Engineer: One arginine stands out at this site, projecting from a target helix toward acidic and polar groups on the binder. The target is a PTS EIIA type-4 domain-containing protein from Eubacteriales.

Target sequence: MSLSSSCEVKNERKGGSFMLIIMTHGDFAEGILNSARMILGEIPDVYTICIQPEMGPSQIKDEFLSIANQAKDGEHLTVMVDIVSGTPCNVSVQMSEQFENYTVLSGLNLAMLIQFIMNDDAPSQQIRAEDALTEARRQTINVLEAFRQR

The starting 90-residue minibinder: GNYWFIVDGRVFDEDEFREKAEEAIKNGASIEELSSLLLNIQVKLSAYERYLRNEGPSPEVERDIRRAERLFRKLRKKKAEQYKEEAAAQ

Computed backbone of the complex, before any changes:
Amino acid sequence: MSLSSSCEVKNERKGGSFMLIIMTHGDFAEGILNSARMILGEIPDVYTICIQPEMGPSQIKDEFLSIANQAKDGEHLTVMVDIVSGTPCNVSVQMSEQFENYTVLSGLNLAMLIQFIMNDDAPSQQIRAEDALTEARRQTINVLEAFRQR
Amino acid sequence: GNYWFIVDGRVFDEDEFREKAEEAIKNGASIEELSSLLLNIQVKLSAYERYLRNEGPSPEVERDIRRAERLFRKLRKKKAEQYKEEAAAQ
């Protein structure tokens, strides 16, 4: 990771410019980002929305827009949500009407997040997101069963 | 201790993992496989660095870090090449 993070070229970001929003029920978004920092160190351009029980839909949308509207022209917005069919997912889908360069991934886990952040060399943000989704699924295993199959 | 690597639901010891990574560097591999190898190494590097920070200097662990970093760089380069090859095949 750090091997290329100091890429001495003064480019802002590799693989294209991105903003990542992690939006979840409760504090999971902040917690998983903190876990990712244990593995990767500093992680710029990643924002969290931790939906609390008292937050209504308009508040959630306002917070989302206050972050997403900071995206630079042409910057791809990727949203990672905890589970399908919940408020994070529903709001993220509703926001798709307002953003052209936009991807929503559900089923957030630490592998998804880390793979997405590490993958600076992906040729597009769509490919970056799909590779992260694939790794998320590959990491979801029955560990002791894997050892029994050895 | 022993560090196990799990790639696509299969368990590898350190020698098996290194062999798999070296084969991928030499002959190429799918984006999925390269991604899994790189993530496994990144997690291991984080654990090694945390060990040194909390347990103090260890020439053995420092050597393991250098080996893992070399492998990481080669795999990352191979992954970048694989992305270009897949784009050209479109």

Analyst: That is the target's Arg138. The structures and the changes in binding discussed here are all computed, and no measurement confirms them. Each candidate mutates the template, meaning the best binder so far, and is compared with it.

Engineer: First is tryptophan 4 to asparagine, in a binder loop that rests on the target's Phe147 and Arg150.

Analyst: Computed binding is about the same, so the template stays. Asparagine keeps only the Phe147 contact, suggesting that a large ring is dispensable here.

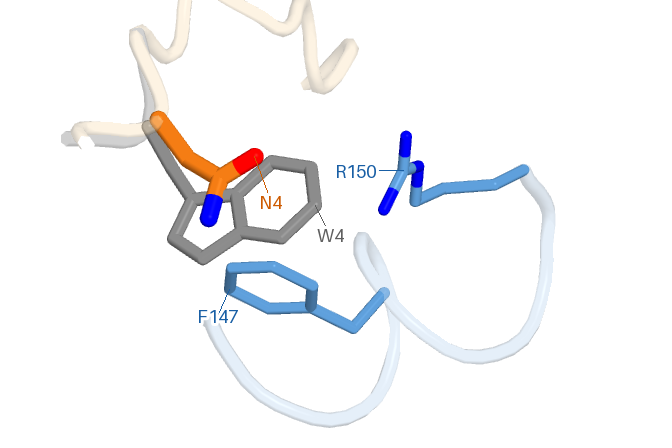
Tryptophan 4 to asparagine beside Phe147 and Arg150, with the old side chain gray, the new one orange and target residues blue. Each close-up shows one of several predicted models, with close polar atoms joined by dashes; some don't hold up in repeat predictions, and the text doesn't count them.

Engineer: What about tryptophan 4 to phenylalanine?

Analyst: No real change is predicted, and tryptophan stays. The smaller ring also touches Phe147 without Arg150, while binder Leu39 picks up target Gln139.

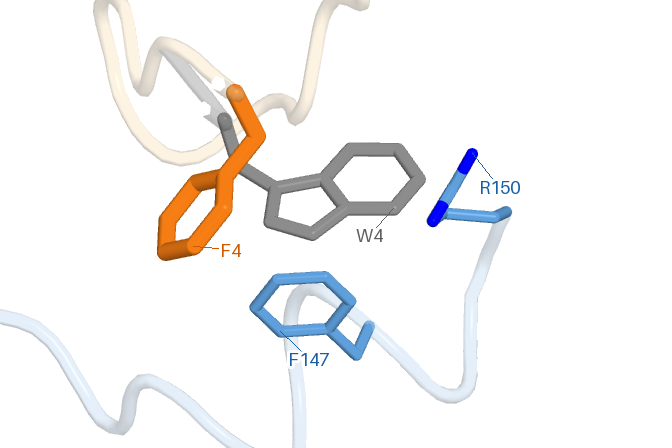
Tryptophan 4 to phenylalanine, with target Phe147 and Arg150.

Engineer: Tyrosine 83 to leucine? This third-helix tyrosine hydrogen-bonds to target Asn119 and lies against Asp121, Ala122, Pro123 and Ile127.

Analyst: The candidate is predicted to bind far more weakly and is dropped. It has no reliable modelled placement, so new contacts cannot be read. Leucine lacks both the flat ring and the hydroxyl, which plausibly suit this partly polar patch.

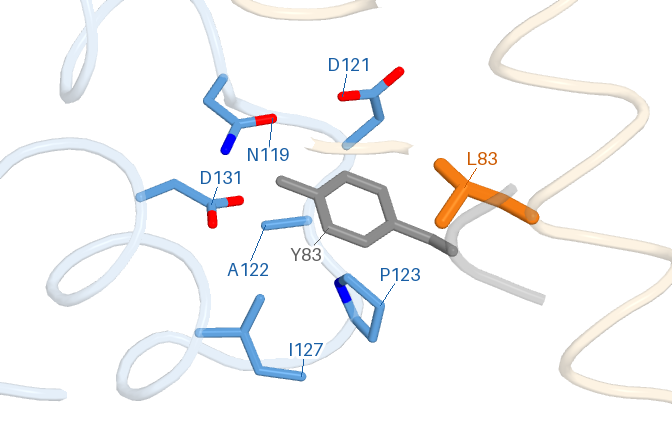
Tyrosine 83 to leucine, with target Asn119, Asp121, Ala122, Pro123, Ile127 and Asp131.

Engineer: Arginine 73 to histidine, where the third helix makes no lasting target contact?

Analyst: Predicted affinity holds level, and so the template stands. Histidine finds no partner either, though binder Trp4 slips off target Arg150.

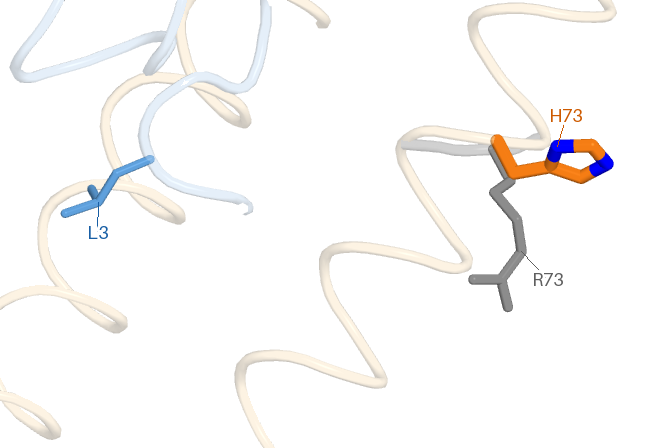
Arginine 73 to histidine, with target Leu3.

Engineer: Back at the loop touching Phe147 and Arg150, how does tryptophan 4 to tyrosine fare?

Analyst: It is expected to make little difference and is not adopted. Tyrosine preserves both contacts, yet does no better than variants that lose Arg150, so the position appears tolerant.

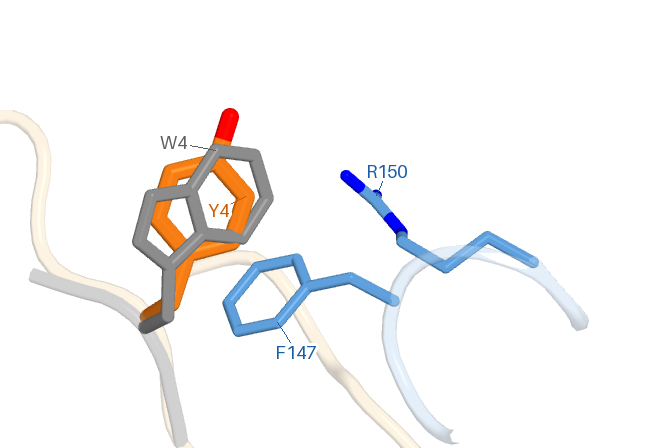
Tryptophan 4 to tyrosine, with target Phe147 and Arg150.

Engineer: Glutamate 33 to aspartate, in the second helix? The glutamate only grazes target Arg138.

Analyst: Computed binding goes up, and this becomes the template. Aspartate forms a salt bridge with Arg138, probably because the shorter chain positions the same charge better. The backbone of binder Glu32 also hydrogen-bonds to that arginine, and Leu39 reaches target Gln139.

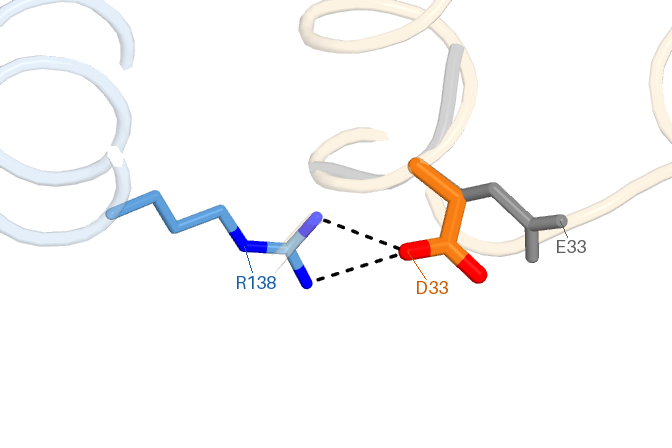
Glutamate 33 to aspartate, with target Arg138.

Engineer: Further along that helix comes glutamate 49 to arginine, at a position without a steady partner.

Analyst: Predicted binding hardly moves, so glutamate remains. Arginine is equally unengaged. Elsewhere, the binder gains a backbone hydrogen bond from Ser35 to target Gln115 and loses the one from Glu32 to Arg138.

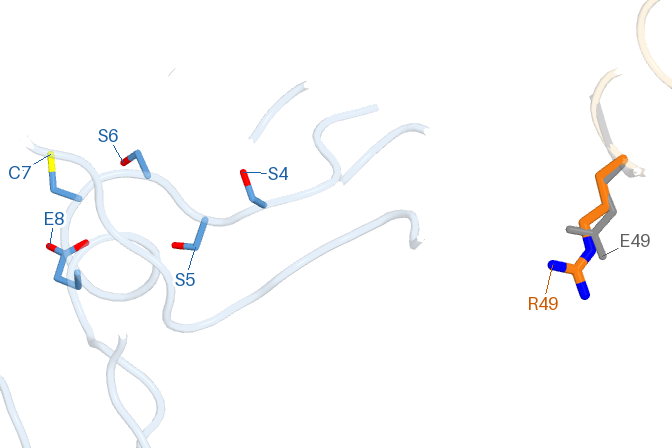
Glutamate 49 to arginine, with target Ser4, Ser5, Ser6, Cys7 and Glu8.

Engineer: Serine 35 to alanine? This second-helix serine hydrogen-bonds to target Asp131.

Analyst: That is expected to hurt badly, and serine is kept. Alanine makes only a backbone hydrogen bond to target Gln115. Binder Tyr83 takes up Asp131, but Leu39 loses Gln139. The missing hydroxyl, a good donor to a carboxylate, is the likely cause.

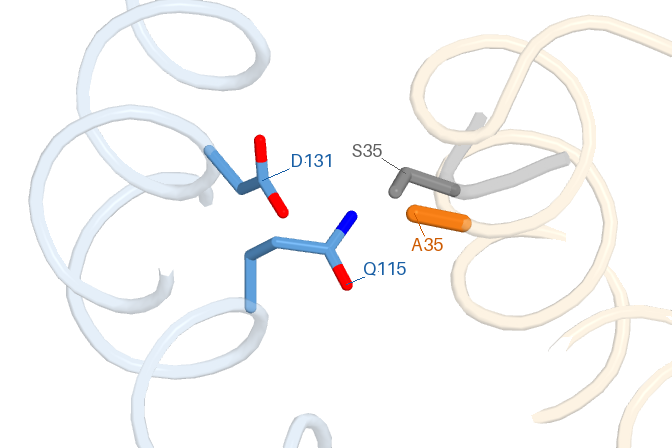
Serine 35 to alanine, with target Gln115 and Asp131.

Engineer: Arginine 76 to lysine, where the third helix forms salt bridges with target Asp120 and Asp121?

Analyst: The candidate is predicted to bind more tightly and takes over as template. Lysine makes the same salt bridges. A positive charge suits this acidic loop, but the contacts do not explain lysine's advantage.

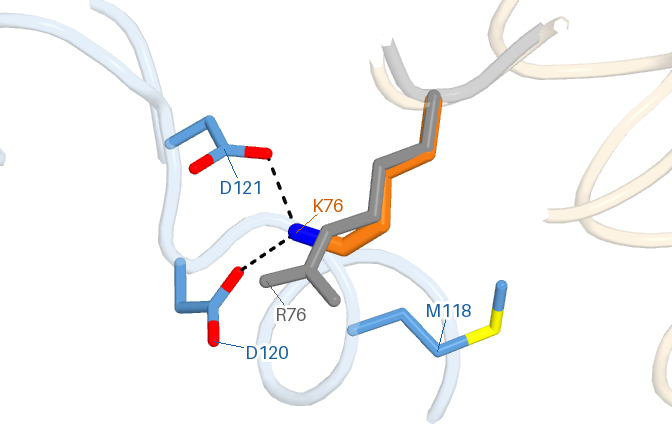
Arginine 76 to lysine, with target Met118, Asp120 and Asp121.

Engineer: Now glutamate 32 to alanine together with lysine 79 to arginine. The glutamate touches target Thr134 and bonds to Arg138 through its backbone. The third-helix lysine hydrogen-bonds to target Asn119 and pairs with Asp131.

Analyst: The pair is expected to enhance affinity, and both mutations enter the template. Ala32 gives up Thr134 but keeps the backbone bond. Arg79 still bonds to Asn119, now packs against it too, and moves its salt bridge to Asp121. Binder Lys76 settles against Asp121, and the Ser35 backbone bonds to Gln115. Arginine's broad charged group may suit the loop, but neither mutation can be credited alone.

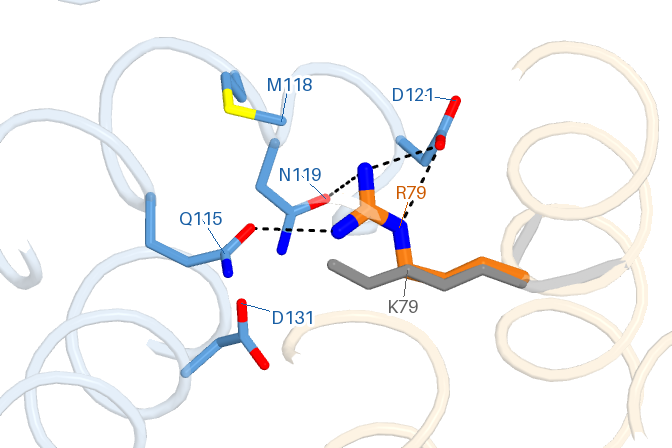
Lysine 79 to arginine, with target Gln115, Met118, Asn119, Asp121 and Asp131.

Engineer: Serine 36 to histidine? From the second helix, the serine hydrogen-bonds to target Glu135 and Arg138.

Analyst: Computed binding goes down, so serine stays. Histidine bonds to Glu135 but merely presses against Arg138. Binder Asp8 loses its packing on Arg138, and Trp4 and Glu16 lose Arg150, suggesting that the bulkier ring displaces this side of the binder.

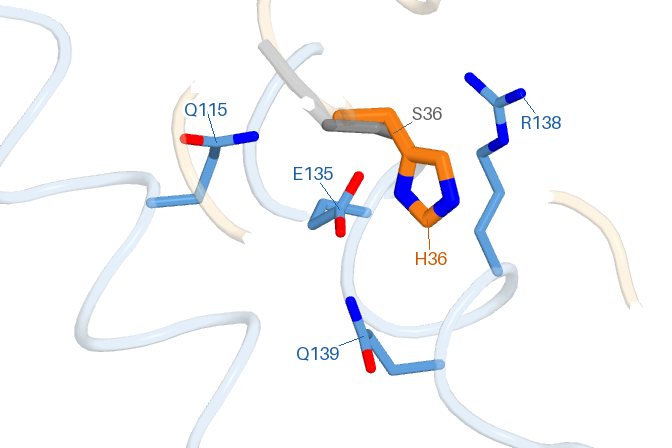
Serine 36 to histidine, with target Gln115, Glu135, Arg138 and Gln139.

Engineer: Alanine 80 to lysine, where the third helix leans on target Asp121?

Analyst: Affinity is predicted to be much the same, leaving the template as it is. Lysine touches Asp121 without a salt bridge, perhaps because binder Lys76 and Arg79 already pair with it.

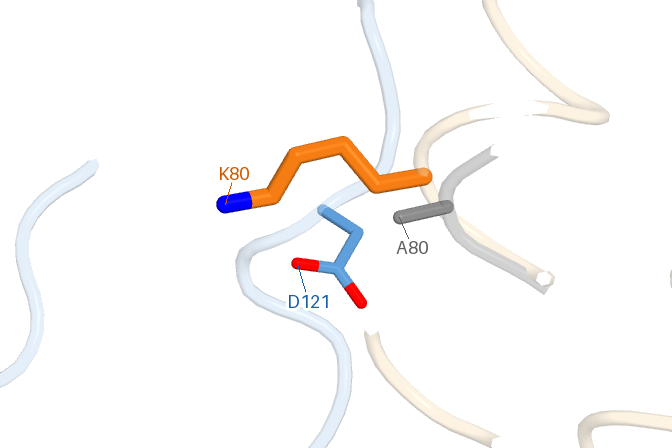
Alanine 80 to lysine, with target Asp121.

Engineer: Serine 35 to tyrosine plus tyrosine 83 to tryptophan? The serine bonds to target Gln115 and Asp131, and the tyrosine spans the patch from Asn119 to Ile127.

Analyst: Together they are expected to reduce affinity sharply, and neither is kept. Tyr35 retains Gln115 and bonds to Asn119, but loses the Asp131 hydrogen bond. Trp83 touches only Pro123 and Ile127, while binder Lys76 and Ala80 leave Asp121. The added bulk may pry the third helix from the loop, though the blame cannot be apportioned.

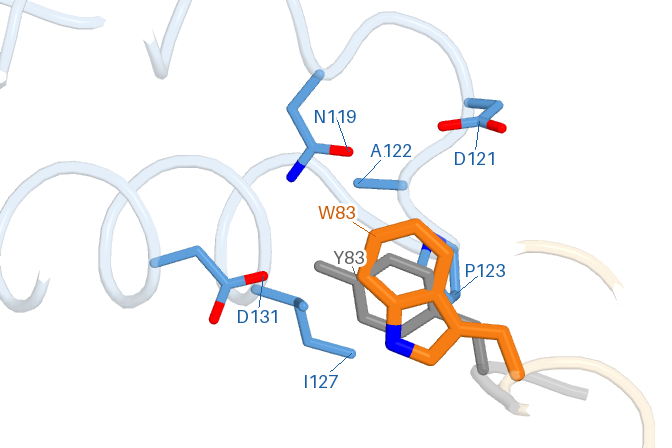
Tyrosine 83 to tryptophan, with target Asn119, Asp121, Ala122, Pro123, Ile127 and Asp131.

Engineer: Isoleucine 31 to alanine, at a second-helix position just brushing target Asp131?

Analyst: This candidate is predicted to bind more weakly and is set aside. Alanine has no steady contact. Binder Tyr83 gains a bond to Asp131, but Ser35 loses its own, Ser36 loses Arg138, and Ala80 leaves Asp121. Isoleucine may therefore help hold its neighbours in place.

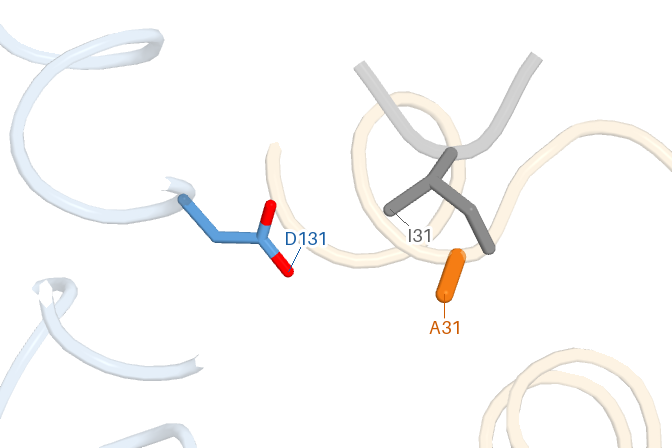
Isoleucine 31 to alanine, with target Asp131.

Engineer: Serine 58 to aspartate, in a loop away from the target?

Analyst: The expected effect is neutral, and the template is unchanged. Aspartate has no target partner either.

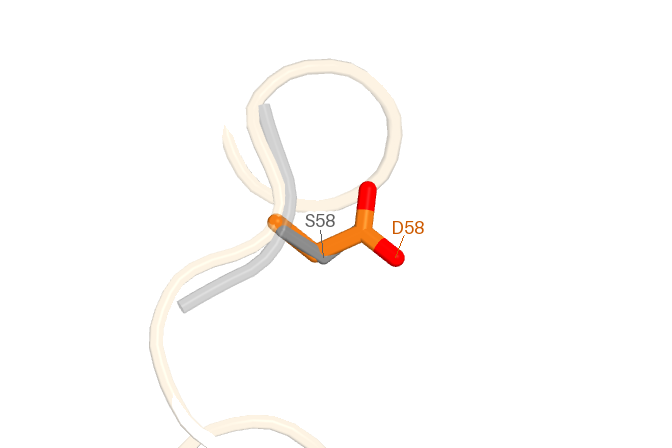
Serine 58 to aspartate, with no target residue near enough to draw.

Engineer: Tyrosine 83 to arginine, replacing the ring that bonds to target Asn119 and reaches Ile127?

Analyst: It is expected to hurt, so tyrosine remains. Arginine keeps the Asn119 bond, bonds to the Asp121 backbone and forms salt bridges with Asp121 and Asp131, but loses Ile127. Binder Arg50 gains target Met38, while Ser35 loses its Asp131 bond and Ala32 its Arg138 bond. Added charge apparently cannot replace tyrosine's combination of packing and hydrogen bonding.

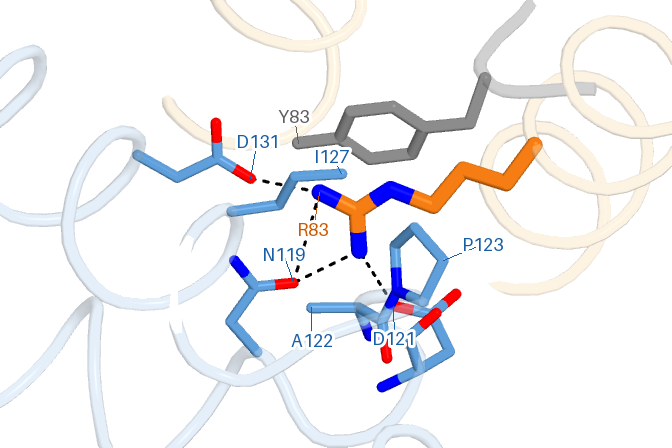
Tyrosine 83 to arginine, with target Asn119, Asp121, Ala122, Pro123, Ile127 and Asp131.

Engineer: Next door is lysine 84 to alanine. The lysine has no regular target contact.

Analyst: Computed binding stays about level, and the mutation is not taken up. Alanine is likewise out of reach.

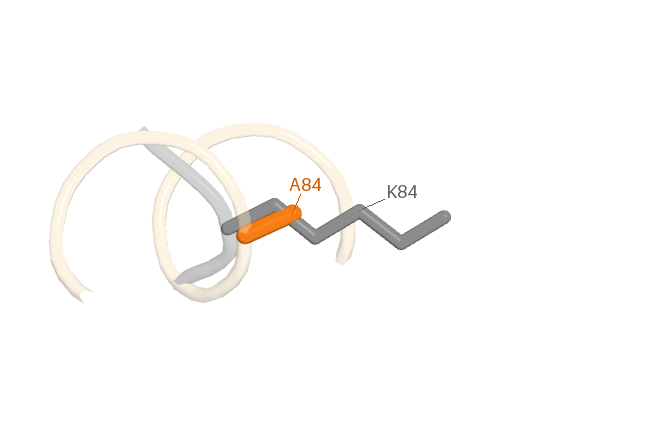
Lysine 84 to alanine, with no target residue near enough to draw.

Engineer: Valine 43 to proline, where the second helix lightly meets target Ile39?

Analyst: Computed binding drops steeply, and valine is retained. Proline still skims Ile39, and binder Arg50 gains target Met38, so the contacts offer little explanation. Lacking a backbone amide hydrogen, proline probably distorts this interface helix.

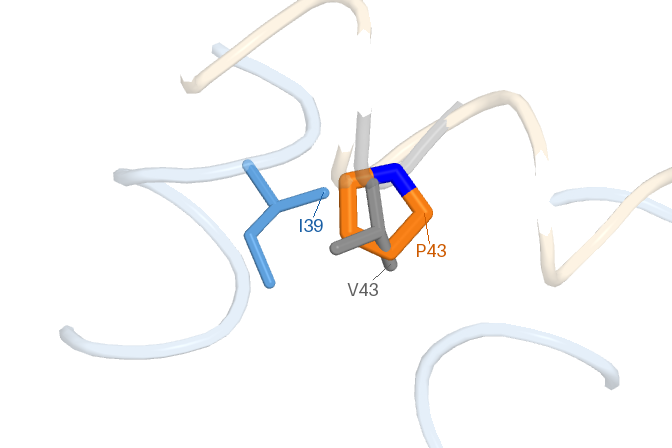
Valine 43 to proline, with target Ile39.

Engineer: Which design is best overall?

Analyst: The template carrying glutamate 33 to aspartate, arginine 76 to lysine, glutamate 32 to alanine and lysine 79 to arginine. It is predicted to bind far more tightly than the start, with a confidently modelled interface.

Its sequence: GNYWFIVDGRVFDEDEFREKAEEAIKNGASIADLSSLLLNIQVKLSAYERYLRNEGPSPEVERDIRRAERLFRKLKKKRAEQYKEEAAAQ

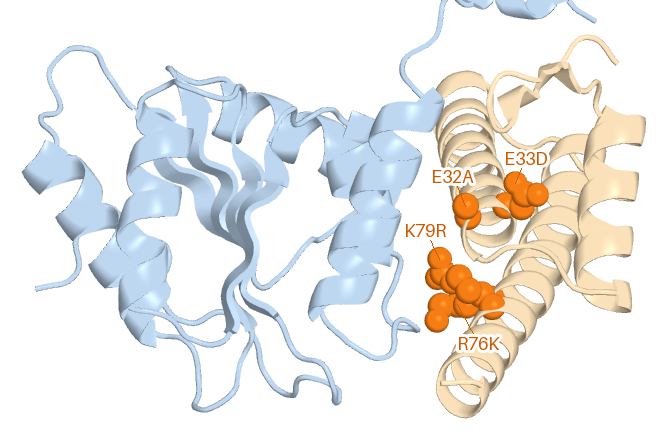
The final complex, with the target pale blue, the binder pale orange and side chains that differ from the start as orange spheres.

Engineer: So what does this target want from a binder?

Analyst: The predictions favor a short acid at binder position 33 for target Arg138, and small hydroxyl groups at 35 and 36 for Asp131, Glu135 and Arg138. They favor positive charges facing the target's acidic loop, with lysine at 76 and arginine at 79, the latter supported only alongside Ala32. Position 83 does best as tyrosine, bonding to Asn119 while covering Pro123 and Ile127.

Binder Leu39 supplies hydrophobic packing on target Ala111 and Ile114, and Gln42 and Ser46 bond to the target backbone, though none was varied. Position 4 looks flexible, and charge changes away from the interface bring no predicted gain. The predictions argue against enlarging the serines, removing the hydroxyl at 35, trimming Ile31, replacing Tyr83 or putting proline in the second helix.